# Mutations in a minibinder against a bacterial isochorismatase-like protein

The starting design was a 68-residue minibinder that laid two helices against a bacterial isochorismatase-like domain-containing protein. All structures and outcomes were computed rather than measured, with each effect drawn from a comparison of predicted interfaces.

Target sequence: MNVLIVIDLQEGSFRQGDKYDVNGVMVRINQLSAFIRKQGGQIIFIQHDGEEEDGLLPGSDGWQLHSQLTVTDADLKVRKTQNDGFNKTELDARLQELGATNLVICGWATDFCVDTTVRSAVSRGFNVFIPSDGHTVSNRPHLSAEQVIEHHNWVWAGLIPANNPVVVMPTNELLTHPNLK

Starting design: VTEQQVREAQQRWKDATRAFFAFKANKALFSKEERVRLFKELMDAINVANREYQRLLAQWREEQAARQ

Co-folded model of the target and the binder:
Amino acid sequence: MNVLIVIDLQEGSFRQGDKYDVNGVMVRINQLSAFIRKQGGQIIFIQHDGEEEDGLLPGSDGWQLHSQLTVTDADLKVRKTQNDGFNKTELDARLQELGATNLVICGWATDFCVDTTVRSAVSRGFNVFIPSDGHTVSNRPHLSAEQVIEHHNWVWAGLIPANNPVVVMPTNELLTHPNLK
Amino acid sequence: VTEQQVREAQQRWKDATRAFFAFKANKALFSKEERVRLFKELMDAINVANREYQRLLAQWREEQAARQ
Repeated sequence: MNVLIVIDLQEGSFRQGDKYDVNGVMVRINQLSAFIRKQGGQIIFIQHDGEEEDGLLPGSDGWQLHSQLTVTDADLKVRKTQNDGFNKTELDARLQELGATNLVICGWATDFCVDTTVRSAVSRGFNVFIPSDGHTVSNRPHLSAEQVIEHHNWVWAGLIPANNPVVVMPTNELLTHPNLK
Repeated sequence: VTEQQVREAQQRWKDATRAFFAFKANKALFSKEERVRLFKELMDAINVANREYQRLLAQWREEQAARQ
């Protein structure tokens, strides 16, 4: 089964400075979710449980999934408190129940929650697919957001896999990928 | 705008980020009210430093292009 994992795209996430190409990333994630649902796959939205100070307190307006995301009643939600979407969460148990083998991973932030979750998924033996234009980040003092994104796409494509190499490609190519149909 | 001024602005941005990470690593030492206040202050400082660096970098690049 193919599963799309959408990381930390919550209202409060986007109130703390500019992210690279947010509208484009949201559009492409909605394209991916529609495609995966149409193919009989599952969508899992990961919501980070923060605190009052970061605007991600569970139940608050900031904690809610971003209003631009297309969310359906059939979609699953998993809550996390760490960067790694697998650590101290139900994510692995949910994926095992689904018989998930192929994971498409996207969201925010490229170099924190997305990166840690990608690496954890690889180590757990999942086949990992990453839309190269489906994750976002803010500028860092030593790297632009574009450089951070490009670098992580490069690193992920080169990871030594447990099974198959990580597939990193633009969203429009993933929407026609034979293993995700 | 000099290259040194750009580098110093970048360093101030790095320092602001480091202060925020230190706050996060030690947030158990602060009350809930202090955490709300400090998070906002440190995040604002990062945003100000980022904008200052971007402005100086853009100006320096414009001046370099004008010399070529």

On binder helix 1, Trp13 lay against the target loop of Asn139, Arg140 and Pro141. Binder Lys14 also touched that proline, and Gln10 hydrogen-bonded to its backbone. At an acidic patch on the target, binder Lys27 and Arg35 formed salt bridges with Glu51 and Glu53. From helix 2, Val36 rested on target Glu52 and Glu53, Phe39 on target Gln16, Glu53 and Asp54, and Met43 on target Gln16.

1. With Lys27→His/Gln54→Tyr, the binder was expected to bind less tightly than the starting design. Lys27 had paired with target Glu51 and Glu53, whereas Gln54 had only grazed target Asn139. The candidate could not be placed reliably. Histidine is shorter than lysine and mostly neutral, so lost charge pairing was a plausible cause, though the tyrosine may have contributed.

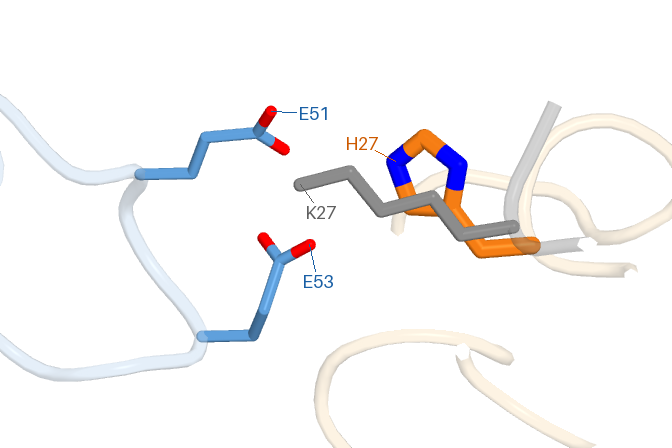
Lys27→His beside target Glu51 and Glu53, with the old side chain in gray, the new one in orange and target residues in blue. The close-ups each come from a single predicted structure, whose polar contacts are dashed; the discussion ignores those that don't recur across predictions.

2. The Lys27→Tyr/Phe39→Leu candidate was predicted to lose much of its affinity, and its position on the target was uncertain. Tyrosine removed the positive charge facing target Glu51 and Glu53, while leucine offered less surface than the ring that had covered target Gln16, Glu53 and Asp54. Either change could have been responsible.

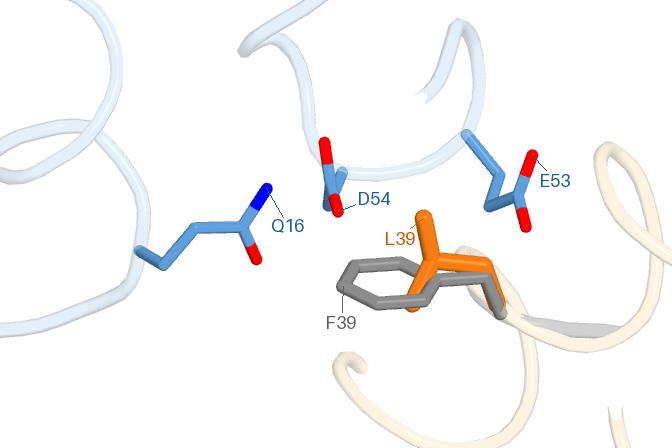
Phe39→Leu near target Gln16, Glu53 and Asp54, with the candidate laid onto the earlier design's pose.

3. Per the model, Lys32→Phe probably impaired recognition of the target severely. Lys32, on helix 2, had only brushed target Glu52, and no dependable arrangement emerged for the mutant, so contacts alone did not explain so large a drop. The lysine may have supplied a longer-range attraction to the acidic patch.

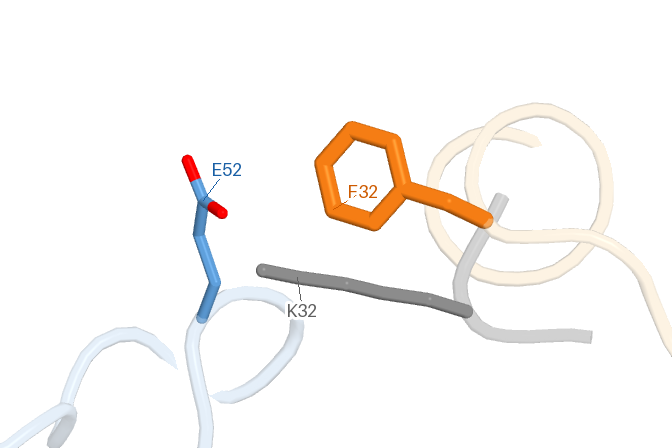
Lys32→Phe beside target Glu52.

4. With Val36→Ile/Phe39→Tyr, the modelled binder may well have bound more avidly. Ile36 kept the valine's contacts with target Glu52 and Glu53, and Tyr39 stayed on target Glu53 and Asp54 while losing Gln16. A little more bulk at position 36 and a more polar ring at 39 may have suited this charged surface, but neither was tested alone. This candidate became the working design.

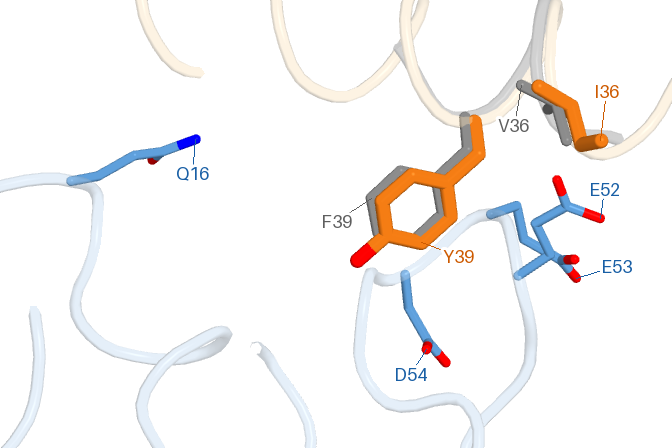
Val36→Ile/Phe39→Tyr with target Gln16, Glu52, Glu53 and Asp54.

5. For Gln10→Leu/Lys14→Pro, the prediction was much weaker affinity. In the working design, Gln10 hydrogen-bonded to the backbone of target Pro141, and Lys14 lay against target Pro141 and His142. The candidate had no trustworthy placement. A leucine side chain cannot make that bond, and proline probably distorted helix 1 where it met the loop.

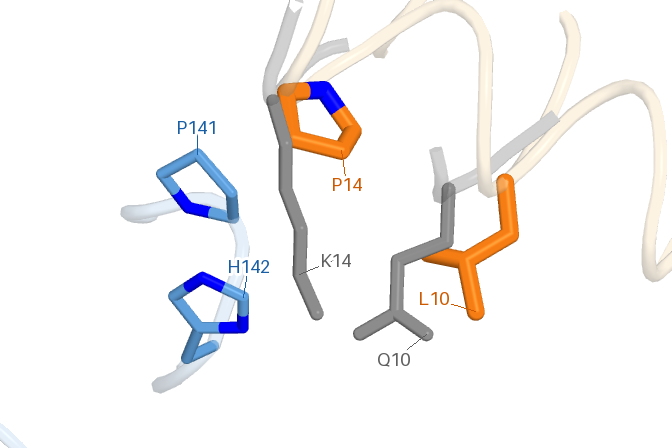
Gln10→Leu/Lys14→Pro beside target Pro141 and His142.

6. It would seem from the prediction that Asn50→Asp left affinity lower. Asn50, on helix 2, had scarcely reached target Asn139, whereas Asp50 pressed against it and formed a hydrogen bond. Binder Arg35 also gained packing against target Glu53. These added contacts did not explain the decline.

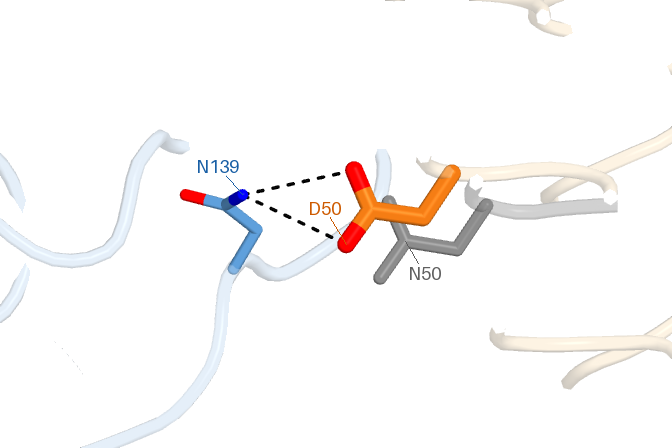
Asn50→Asp beside target Asn139.

7. With Lys27→Leu, the binder was expected to bind far less tightly. Leucine could not replace the salt bridges to target Glu51 and Glu53, and the complex was no longer well defined. This single mutation suggested that the positive charge mattered, in keeping with the earlier candidates that carried histidine or tyrosine here.

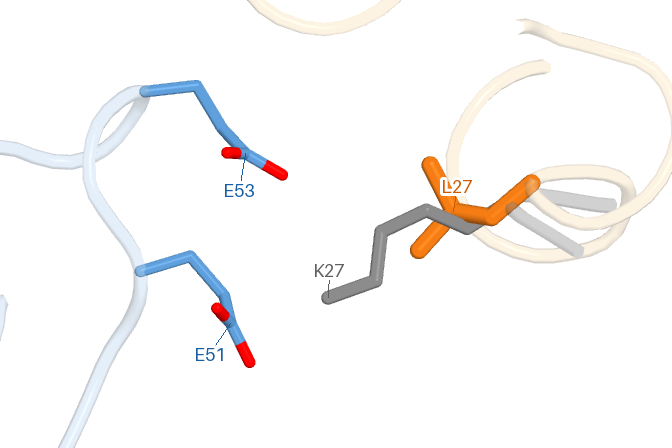
Lys27→Leu beside target Glu51 and Glu53.

8. The Gln10→Asn/Lys32→Tyr candidate was predicted to suffer a large loss of affinity and had no clear binding geometry. In the working design, Lys32 lay against target Glu52 and formed a salt bridge with it, which tyrosine could not do. Asparagine kept the amide of Gln10 but may have been too short to reach the backbone of target Pro141.

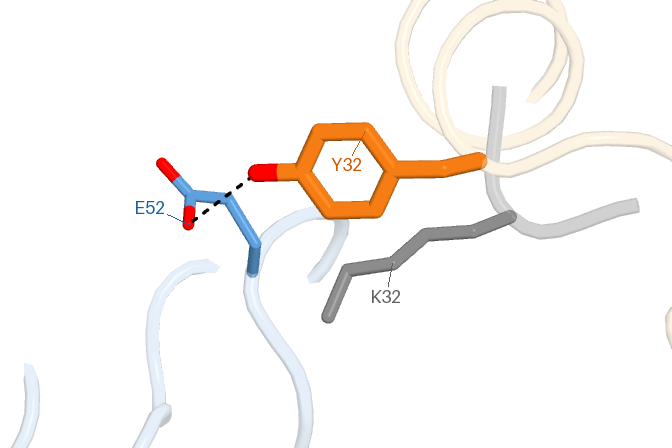
Lys32→Tyr beside target Glu52.

9. Per the model, Gln10→Leu probably impaired recognition. Leu10 still touched target Pro141, but the backbone hydrogen bond was gone, and new packing of binder Arg35 against target Glu53 did not make up for it. A polar bond seemed more useful here than a nonpolar contact. The milder decline than in candidate 5 suggested that Pro14 had done additional harm there.

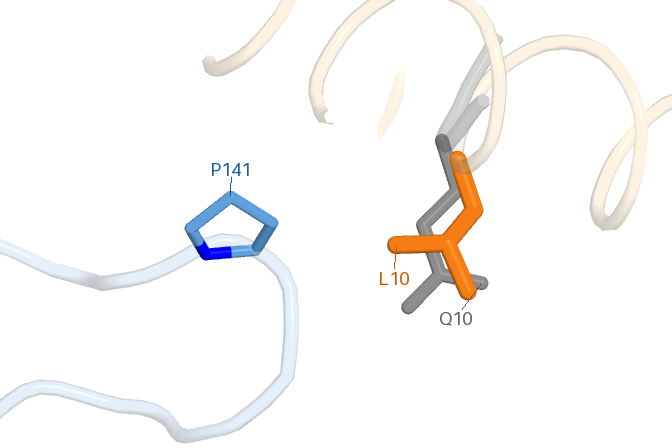
Gln10→Leu beside target Pro141.

10. With Gln10→His/Lys14→Arg, the modelled binder may well have bound less avidly. His10 preserved the hydrogen bond to the backbone of target Pro141, but Arg14 only skimmed that proline, where lysine had lain against both it and target His142. Binder Thr17 and Arg35 gained packing against target Pro141 and Glu53, respectively. Looser contact at position 14 was a possible cause, although the histidine could not be ruled out.

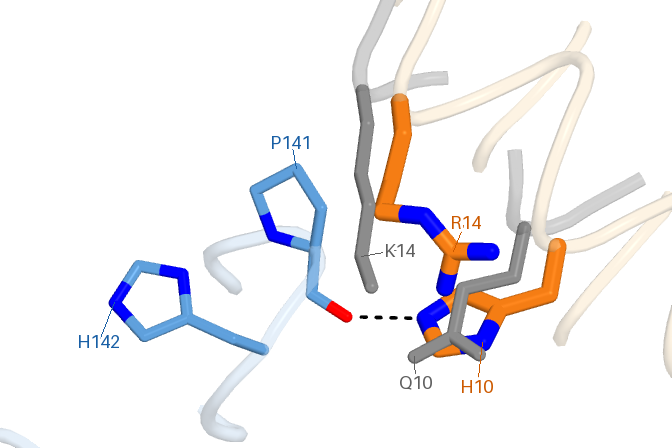
Gln10→His/Lys14→Arg beside target Pro141 and His142.

11. For Lys14→Glu/Arg35→Met, computed affinity fell sharply, and the binder's placement became unreliable. Methionine gave up the salt bridge from Arg35 to target Glu53, while glutamate reversed the charge of the side chain lying on target Pro141 and His142. Both made the binder less positive, which probably suited the acidic patch poorly.

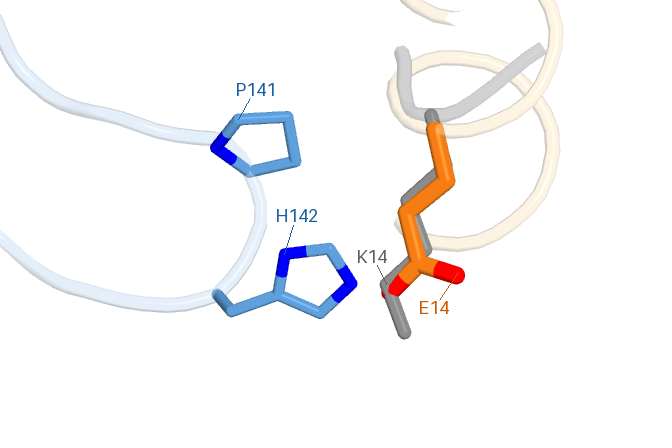
Lys14→Glu beside target Pro141 and His142.

12. It would seem that Arg35→Tyr/Met43→Pro left predicted affinity far lower, with no convincing complex. The salt bridge to target Glu53 was again ruled out. Met43 had made only glancing contact with target Gln16 in the working design, but proline lacks a backbone amide hydrogen and could have disrupted helix 2.

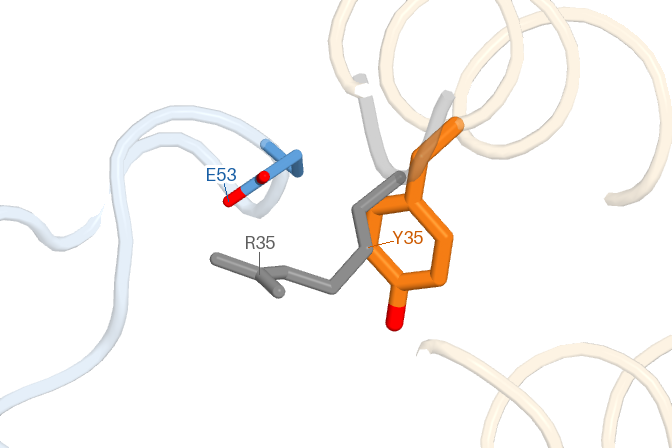
Arg35→Tyr beside target Glu53.

13. With Gln10→Arg/Tyr39→Thr, the binder was expected to bind much less tightly, and its new contacts could not be assigned. Threonine is small, favors helices poorly and was unlikely to cover target Glu53 and Asp54 as the ring had. Arginine may also have been too long to preserve the glutamine's bond to target Pro141.

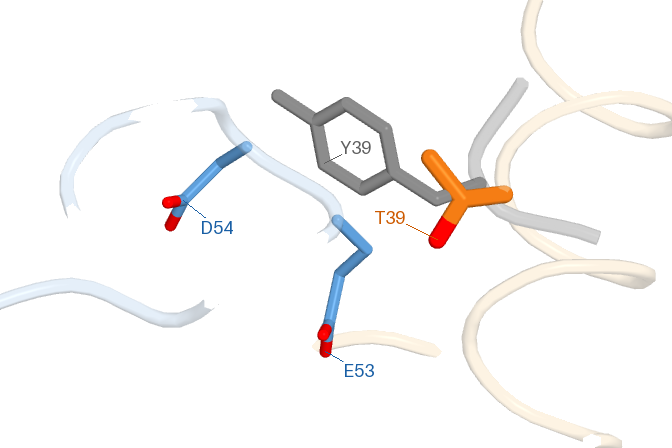
Tyr39→Thr beside target Glu53 and Asp54.

14. The Trp13→Phe candidate was predicted to gain affinity. Phenylalanine met the same target residues as tryptophan: Asn139, Arg140 and Pro141. Elsewhere, binder Asn50 now touched and hydrogen-bonded to target Asn139, and binder Arg35 settled against target Glu53. The smaller ring may have let the helices seat more closely while still covering the loop. Phe13 joined Ile36 and Tyr39 in the working design.

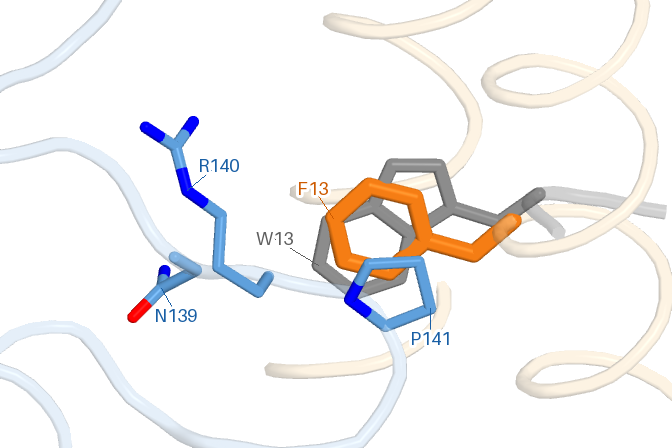
Trp13→Phe with target Asn139, Arg140 and Pro141.

15. Per the model, Phe13→Gln/Asn47→Gly probably impaired recognition badly, and it left the binder's position unresolved. Glutamine removed the aromatic face lying on target Asn139, Arg140 and Pro141. Asn47 had hardly touched target Gln16 and Gly17, but a flexible glycine in its place could have loosened helix 2.

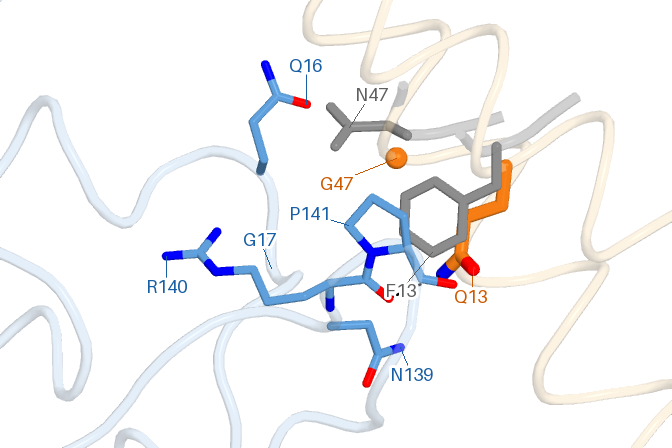
Phe13→Gln/Asn47→Gly with target Gln16, Gly17, Asn139, Arg140 and Pro141.

16. With Lys14→Tyr/Asn50→Asp, the modelled binder may well have bound more avidly. Lys14 had rested only on target Pro141 in the Phe13 working design, whereas Tyr14 reached target His142 as well. Aromatic rings often pack well against both proline and histidine. Asp50 kept the asparagine's hydrogen bond and packing with target Asn139. Because Asn50→Asp alone had been unfavorable, tyrosine was a plausible source of the gain, but that earlier test had Trp13 present and could not settle the question. Both mutations were kept.

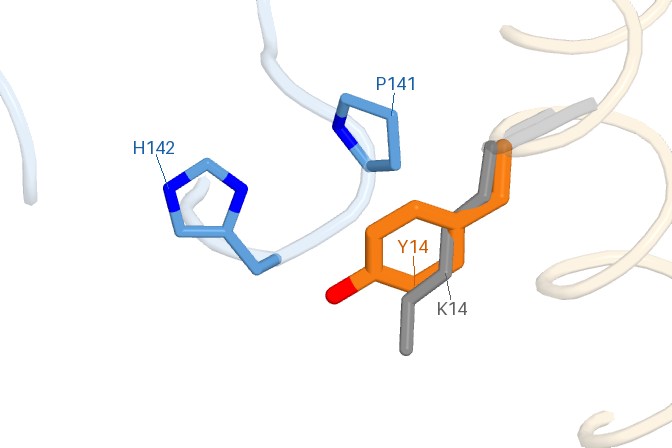
Lys14→Tyr beside target Pro141 and His142.

Candidate 16 was the best design overall. It carried Trp13→Phe/Lys14→Tyr/Val36→Ile/Phe39→Tyr/Asn50→Asp and was predicted to bind far better than the starting design. Its confidently modelled interface also included a salt bridge from binder Arg51 to target Asp18 and packing of binder Gln54 against target Asn139.

Final design: VTEQQVREAQQRFYDATRAFFAFKANKALFSKEERIRLYKELMDAINVADREYQRLLAQWREEQAARQ

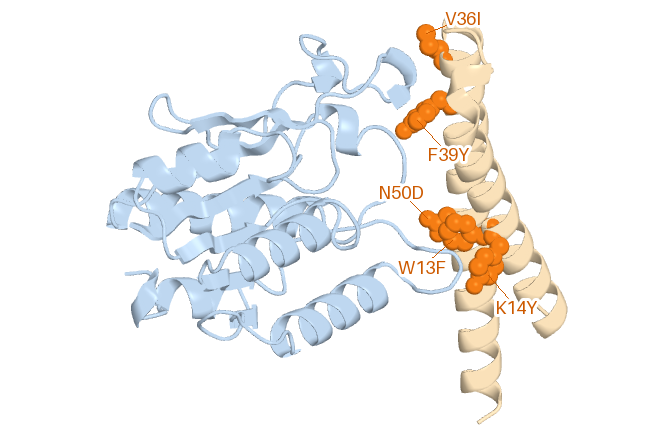
The whole final complex, with the target in pale blue, the binder in pale orange and side chains that differ from the start as orange spheres.

At the target's acidic patch, Glu51 to Asp54, the predictions favored positive side chains at binder positions 27, 32 and 35, together with a branched aliphatic residue at 36 and an aromatic ring at 39, best as the Ile36/Tyr39 pair. At the target loop from Asn139 to His142, they favored binder Gln10 for its backbone hydrogen bond and a compact aromatic ring at position 13. Binder Tyr14 and Asp50 were favored there as a pair, the ring covering target Pro141 and His142 and the carboxylate meeting target Asn139. The predictions argued against neutralizing the basic residues facing the acidic patch or replacing Gln10. On the evidence of paired mutations only, they also disfavored removing the rings at 13 or 39 and putting proline or glycine within the helices.